Mutations in a nanobody designed against UPF0434 protein GEMMAAP_01625

Target, the bacterial UPF0434 protein GEMMAAP_01625: MSLAPELLKILVCPKSKAPLEYHAGPPEVLVCRESRLVYKVQDGIPVMLIEEAEPLDDAMYPPAA

Starting nanobody, numbered sequentially along the chain: EVQLQESGGGLVQAGGSLRLSCAASGRTISIFAVGWFRQAPGKEREFVAEIRWYYGDTYYADSVKGRFTISRDNAKNTVYLQMNSLKPEDTAVYYCAAITFLNPEWSYWGQGTQVTVSS

Structure prediction before any mutation:
């Protein structure tokens, strides 16, 4: 099972409303640069809960050049 | 797997108000959006309103804008349709439906609740 591509195009961060970067992984995640949060994706279902998000680690997910 | 159950339908006079409820159960974390549809006798099912589950964005059919309000109670996994200024043409079976993150189609449906607006 995977996140529907049509929906991925429109997902935004539930905290900042900023765009999300999709990383297929492993691990599958959605990264918000503005809020500096990483949302887990489990079996194609993003955990869109701010309290479940992890802090963004630039060493793990460096900004694009 | 998401299950949906409508309630709150009934008979109401034109100009009146009614609130429908749609209770979601099962794997509700997977829900992207919940919407309301209606089907009058001899007509095709039509879109009424939609709310994005986690974002709270709302969308309405032109025929109900300004009269109907969709909302969500996060604590109860329940979506409401507040219907004000009802007209006889609002008479229909009202269905709630859901889109999940896995499928962009309205693929989960409730059983429907009858709303009848008398003149």
């Amino acid at each position: 099972m995977s996140l529907a591509p049509e929906l991925l195009k429109i997902l935004v961060c539930p905290k900042s409303k900023a765009p999300l970067e999709y990383h297929a992984g492993p691990p599958e995640v959605l990264v918000c640069r503005e809020s500096r949060l990483v949302y887990k994706v489990q079996d194609g279902i993003p955990v869109m809960l701010i309290e479940e998000a992890e802090p963004l680690d630039d060493a793990m997910y460096p900004p694009a050049a | 797997e998401v299950q949906l159950q409508e309630s709150g339908g009934g008979l109401v006079q034109a100009g009146g108000s009614l609130r429908l409820s749609c209770a979601a159960s099962g794997r509700t974390i997977s829900i992207f959006a919940v919407g309301w549809f209606r089907q009058a006798p001899g007509k095709e099912r039509e879109f009424v309103a939609e709310i994005r589950w986690y974002y709270g964005d709302t969308y309405y059919a032109d025929s109900v804008k300004g009269r109907f309000t969709i909302s969500r109670d996060n604590a109860k996994n329940t979506v409401y349709l507040q219907m004000n200024s009802l007209k006889p043409e609002d008479t229909a079976v009202y269905y709630c439906a859901a889109i999940t993150f896995l499928n962009p189609e309205w693929s989960y449906w409730g059983q429907g609740t009858q709303v009848t607006v008398s003149s």

All structures and binding outcomes here were predicted, and none was checked by experiment.

With R to P at position 27, the predicted association of the binder with the target deteriorated. R27, in CDR1, had rested against target I45, and the proline variant could not be placed reliably on the target. Proline restricts the backbone, so it may have distorted the loop. The starting design remained the parent sequence.

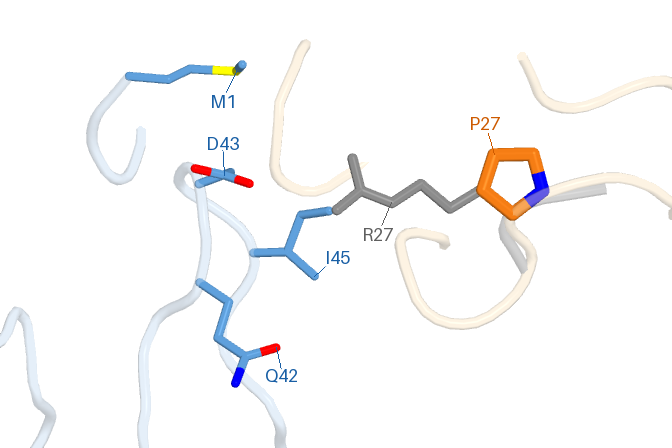
R to P at position 27 near target M1, Q42, D43 and I45, with the old side chain in gray, the new one in orange and target residues in blue. In every panel, a dashed line is a polar contact in that particular model; only those that persist from model to model count as bonds in the text.

Here Y to F at position 54 lowered predicted binding. In CDR2, Y54 had lain against target M48 and L49, whereas F54 reached only M48. Removing the hydroxyl shortened the side chain, which probably left it covering less of this hydrophobic patch. Tyrosine was retained.

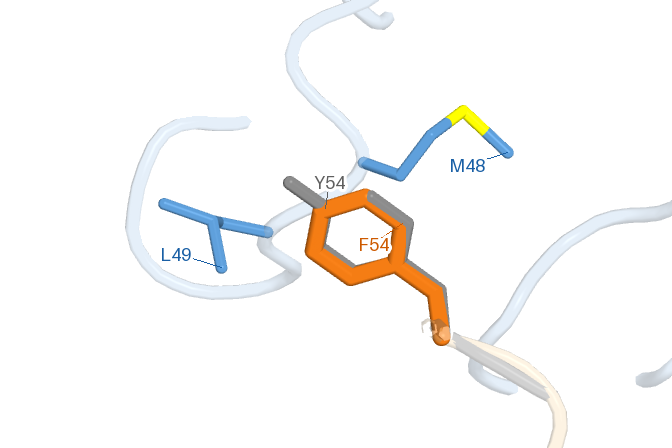
Y to F at position 54, with target M48 and L49.

In the presence of Y to I at position 55, modelled binding appeared enhanced. Y55, also in CDR2, had touched target L11, V12, P14 and M48 and formed a hydrogen bond to the V12 backbone. Isoleucine kept V12 and P14, gave up the rest, and met target K17, to which its backbone formed a hydrogen bond. Binder D57 also gained a salt bridge with K17, and binder P104 reached target A4. The smaller, branched side chain may have let CDR2 settle closer to K17. This variant became the parent sequence.

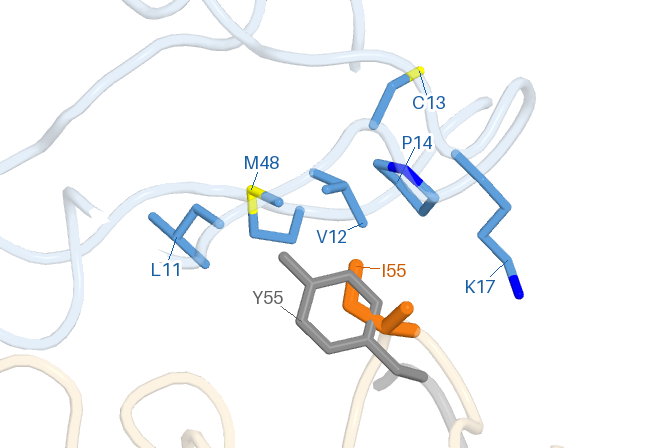
Y to I at position 55, with target L11, V12, C13, P14, K17 and M48.

The verdict on Y to W at position 54 was improved predicted binding. Tryptophan contacted target M48 and L49, just as tyrosine had, but its broader ring plausibly covered them more fully, consistent with the loss seen for the smaller phenylalanine. Binder I55 picked up target L11, while binder R27 let go of target I45. The parent sequence now carried both W54 and I55.

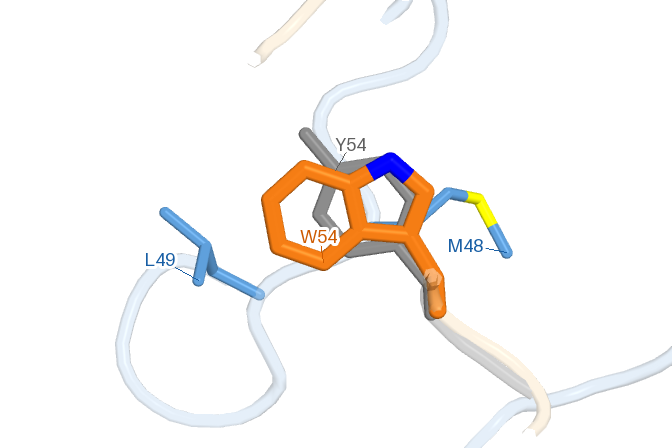
Y to W at position 54, with target M48 and L49.

For S to W at position 30, the predicted call was greatly reduced binding. The small S30 of CDR1 had sat against target I45, and with tryptophan no dependable bound arrangement emerged. There may have been too little room for a large ring, and the mutation was dropped.

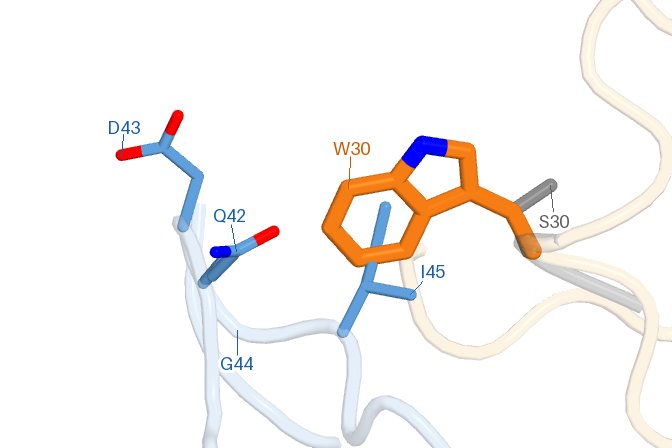
S to W at position 30, laid onto the parent's pose, with target Q42, D43, G44 and I45.

Following I to Y at position 55, the binder was expected to bind much less tightly than the parent sequence. The restored tyrosine recovered target M48 and the hydrogen bond to the V12 backbone, but lost both the contact and the hydrogen bond with target K17. Binder I99 also came away from target L7. Isoleucine had thus been favored beside either Y54 or W54, suggesting that engaging K17 was worth more than the tyrosine's interactions. I55 stayed.

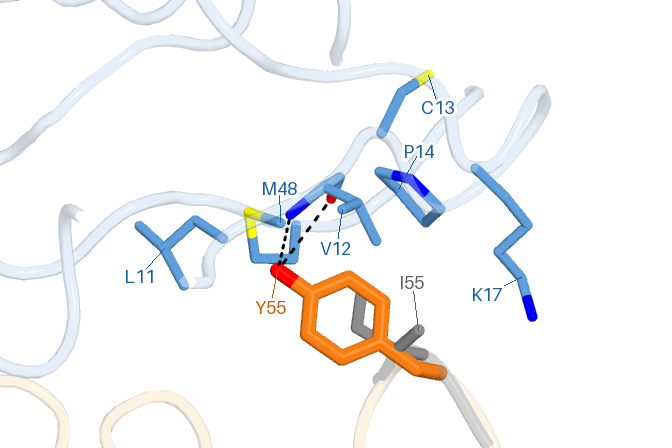
I to Y at position 55, with target L11, V12, C13, P14, K17 and M48.

With F to I at position 101, the modelled association deteriorated sharply. This CDR3 phenylalanine had nestled among target L3, L11, I45, P46 and M48, with a backbone-to-backbone hydrogen bond to target A4. The isoleucine variant yielded no trustworthy complex. Hydrophobicity alone seemed insufficient, probably because a shorter, branched side chain could not fill the space occupied by the flat ring. F101 was kept.

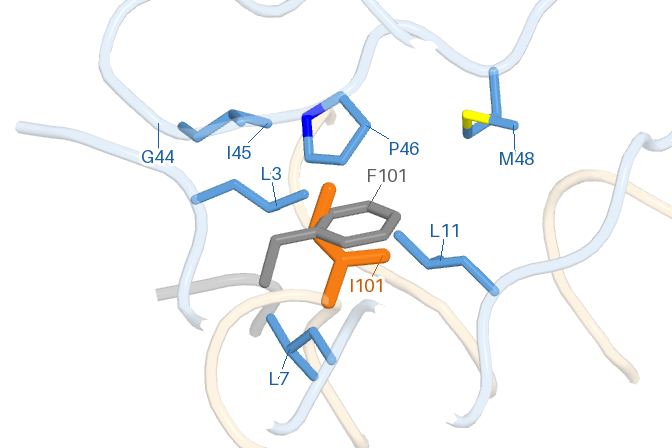
F to I at position 101, with target L3, L7, L11, G44, I45, P46 and M48.

Here S to M at position 30 lowered predicted binding severely. Methionine is flexible and might in principle have suited target I45, which the serine touched, but the binder's position on the target became uncertain. Flexibility apparently did not make up for the added length, and serine stayed.

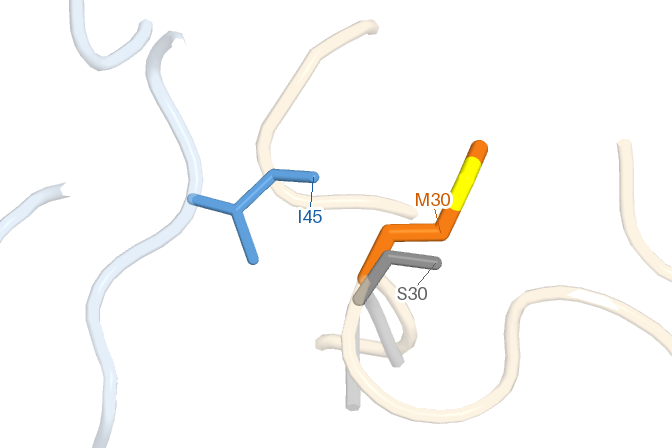
S to M at position 30, with target I45.

In the presence of S to F at position 30, computed binding appeared greatly diminished. Again no reliable complex took the place of the one in which serine met target I45. Tryptophan, methionine and phenylalanine were all larger and less polar than serine, so crowding or the loss of a hydroxyl that supported the loop could explain their shared result. The parent sequence was unchanged.

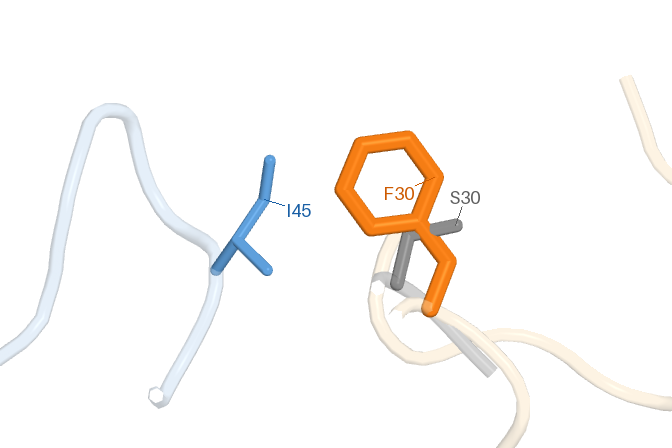
S to F at position 30, with target I45.

The verdict on L to F at position 102 was much poorer predicted binding. In CDR3, phenylalanine touched the same target residues as leucine: M1, S2, G44 and I45. The differences lay elsewhere, as binder I55 lost target L11 and binder F101 lost target M48, although binder I29 gained target I45. The bulkier ring may have shifted the binder and loosened its hydrophobic core contacts. Leucine was retained.

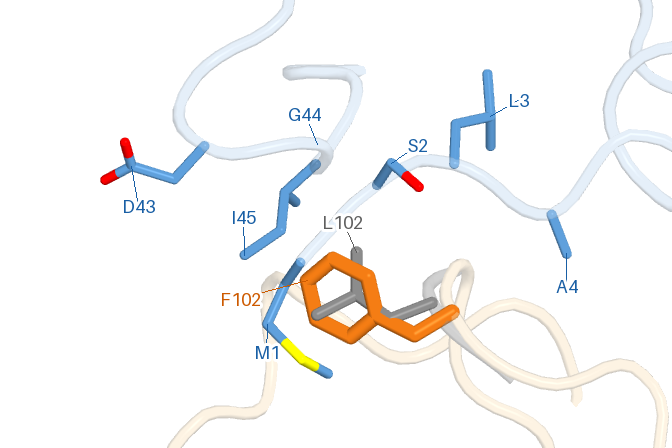
L to F at position 102, with target M1, S2, L3, A4, D43, G44 and I45.

For R to G at position 52, the predicted call was a steep reduction in binding. R52 of CDR2 had only grazed target I10, yet the glycine variant had no well-defined placement. So faint a contact did not explain the result, and arginine may instead have helped hold the loop in shape. The mutation was not kept.

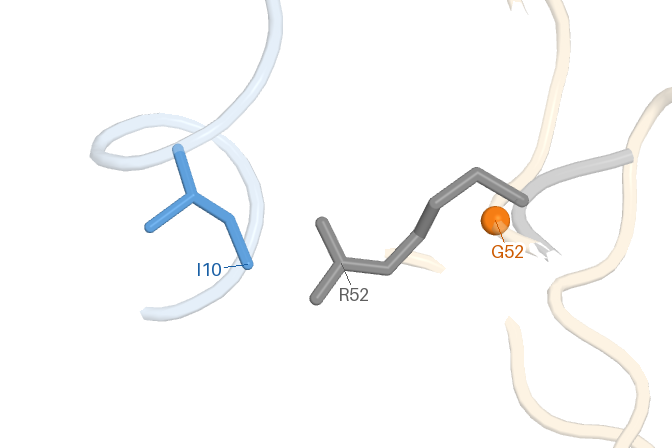
R to G at position 52, laid onto the parent's pose, with target I10.

Following L to T at position 102, the binder was expected to bind about as tightly as the parent sequence. Threonine kept target M1, S2 and G44 and lost I45. A small, neutral side chain seemed adequate here, and the I45 contact at this position appeared dispensable. With no clear gain, leucine stayed.

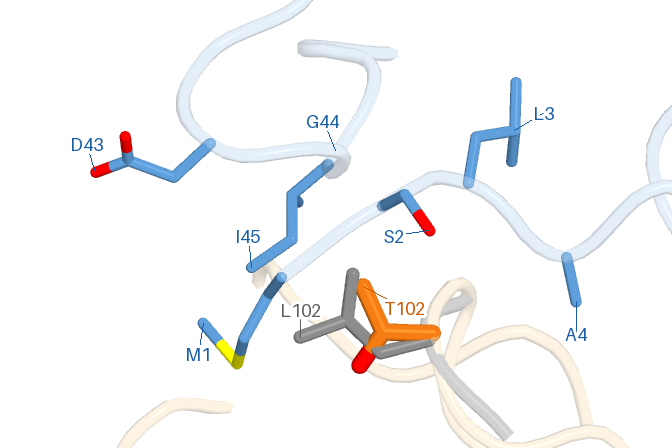
L to T at position 102, with target M1, S2, L3, A4, D43, G44 and I45.

With L to D at position 102, the predicted association weakened. Aspartate held only target M1, losing S2, G44 and I45. As in the phenylalanine variant, binder F101 lost target M48 while binder I29 gained target I45. Since the polar threonine had been tolerated, the likelier problem was a negative charge that is costly to shield from water. The parent sequence stood.

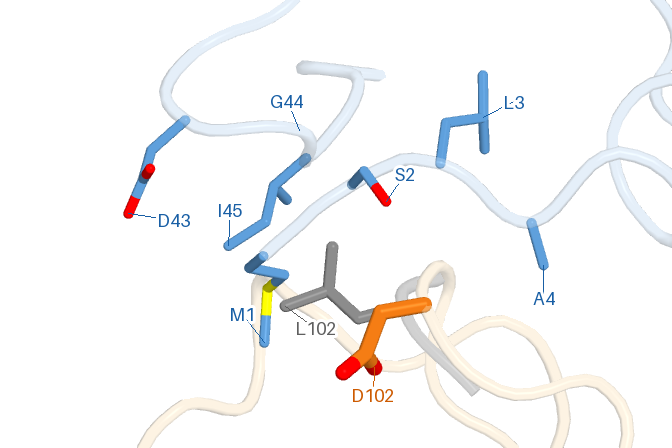
L to D at position 102, with target M1, S2, L3, A4, D43, G44 and I45.

Here R to H at position 52 lowered modelled binding. Histidine brushed target I10 as lightly as arginine had, and binder I99 lost target L7. The decline was milder than with glycine, which fitted an indirect, structural role that histidine could partly fill. R52 was retained.

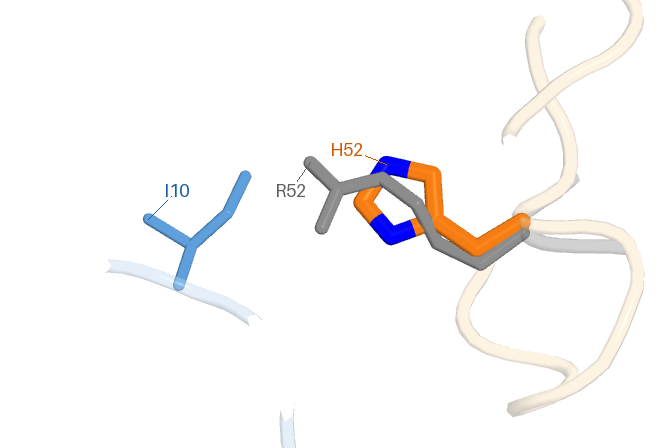
R to H at position 52, with target I10.

In the presence of P to F at position 104, predicted binding appeared strongly diminished. This CDR3 proline had rested on target A4 and the helical residues E6 and L7. Phenylalanine kept E6 and L7 and traded A4 for I10. Meanwhile, binder F101 lost its backbone hydrogen bond to target A4, binder I55 lost target L11, and binder I99 lost target L7. Added bulk, the loss of proline's rigidity, or both probably unseated the loop. Proline stayed.

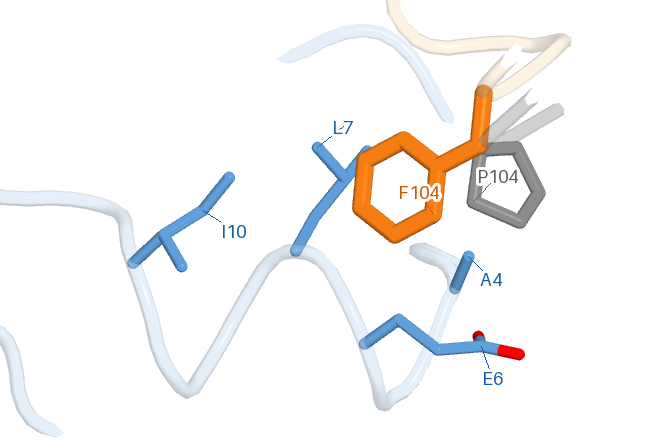
P to F at position 104, with target A4, E6, L7 and I10.

The verdict on T to K at position 100 was far poorer predicted binding. T100 had made only marginal contact with target L7, and the lysine variant could not be positioned with confidence. The contacts offered little explanation, though a long, charged residue beside F101 might have disturbed CDR3. Threonine was kept.

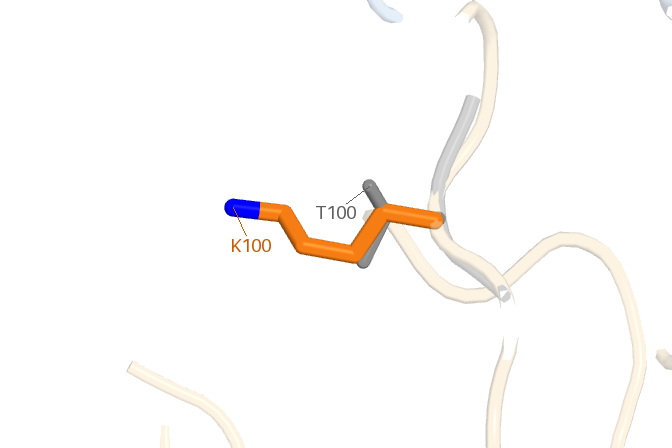
T to K at position 100, laid onto the parent's pose, with no target residue close enough to be drawn.

The best design overall carried Y to W at position 54 and Y to I at position 55. It was predicted to bind far better than the starting nanobody, with a confidently modelled interface.

Final sequence: EVQLQESGGGLVQAGGSLRLSCAASGRTISIFAVGWFRQAPGKEREFVAEIRWWIGDTYYADSVKGRFTISRDNAKNTVYLQMNSLKPEDTAVYYCAAITFLNPEWSYWGQGTQVTVSS

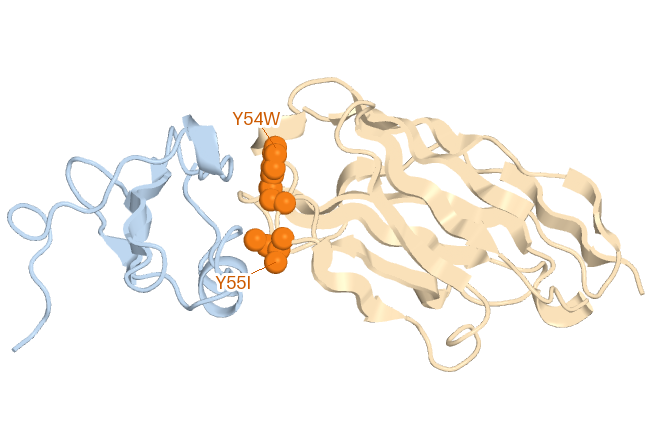
The final complex, with the target in pale blue, the binder in pale orange and the side chains changed from the start as orange spheres.

Overall, the predictions favored close hydrophobic packing supported by a few polar links. In CDR3, they favored the aromatic F101 among target L3, L11, I45, P46 and M48, with its backbone bonded to target A4. They also favored the compact P104 against the target helix, and leucine or threonine at binder position 102. In CDR2, they preferred a broad ring at 54 over target M48 and L49, and the smaller, branched isoleucine at 55, which came with backbone and D57 links to target K17. Binder F32 and I99 also met the target helix, but were never varied.

The predictions disfavored large hydrophobic residues at binder position 30, phenylalanine at 54, 102 or 104, tyrosine at 55, isoleucine at 101, aspartate at 102, lysine at 100 and proline at 27. They also favored keeping R52, whose faint contact with the target understated the predicted cost of replacing it.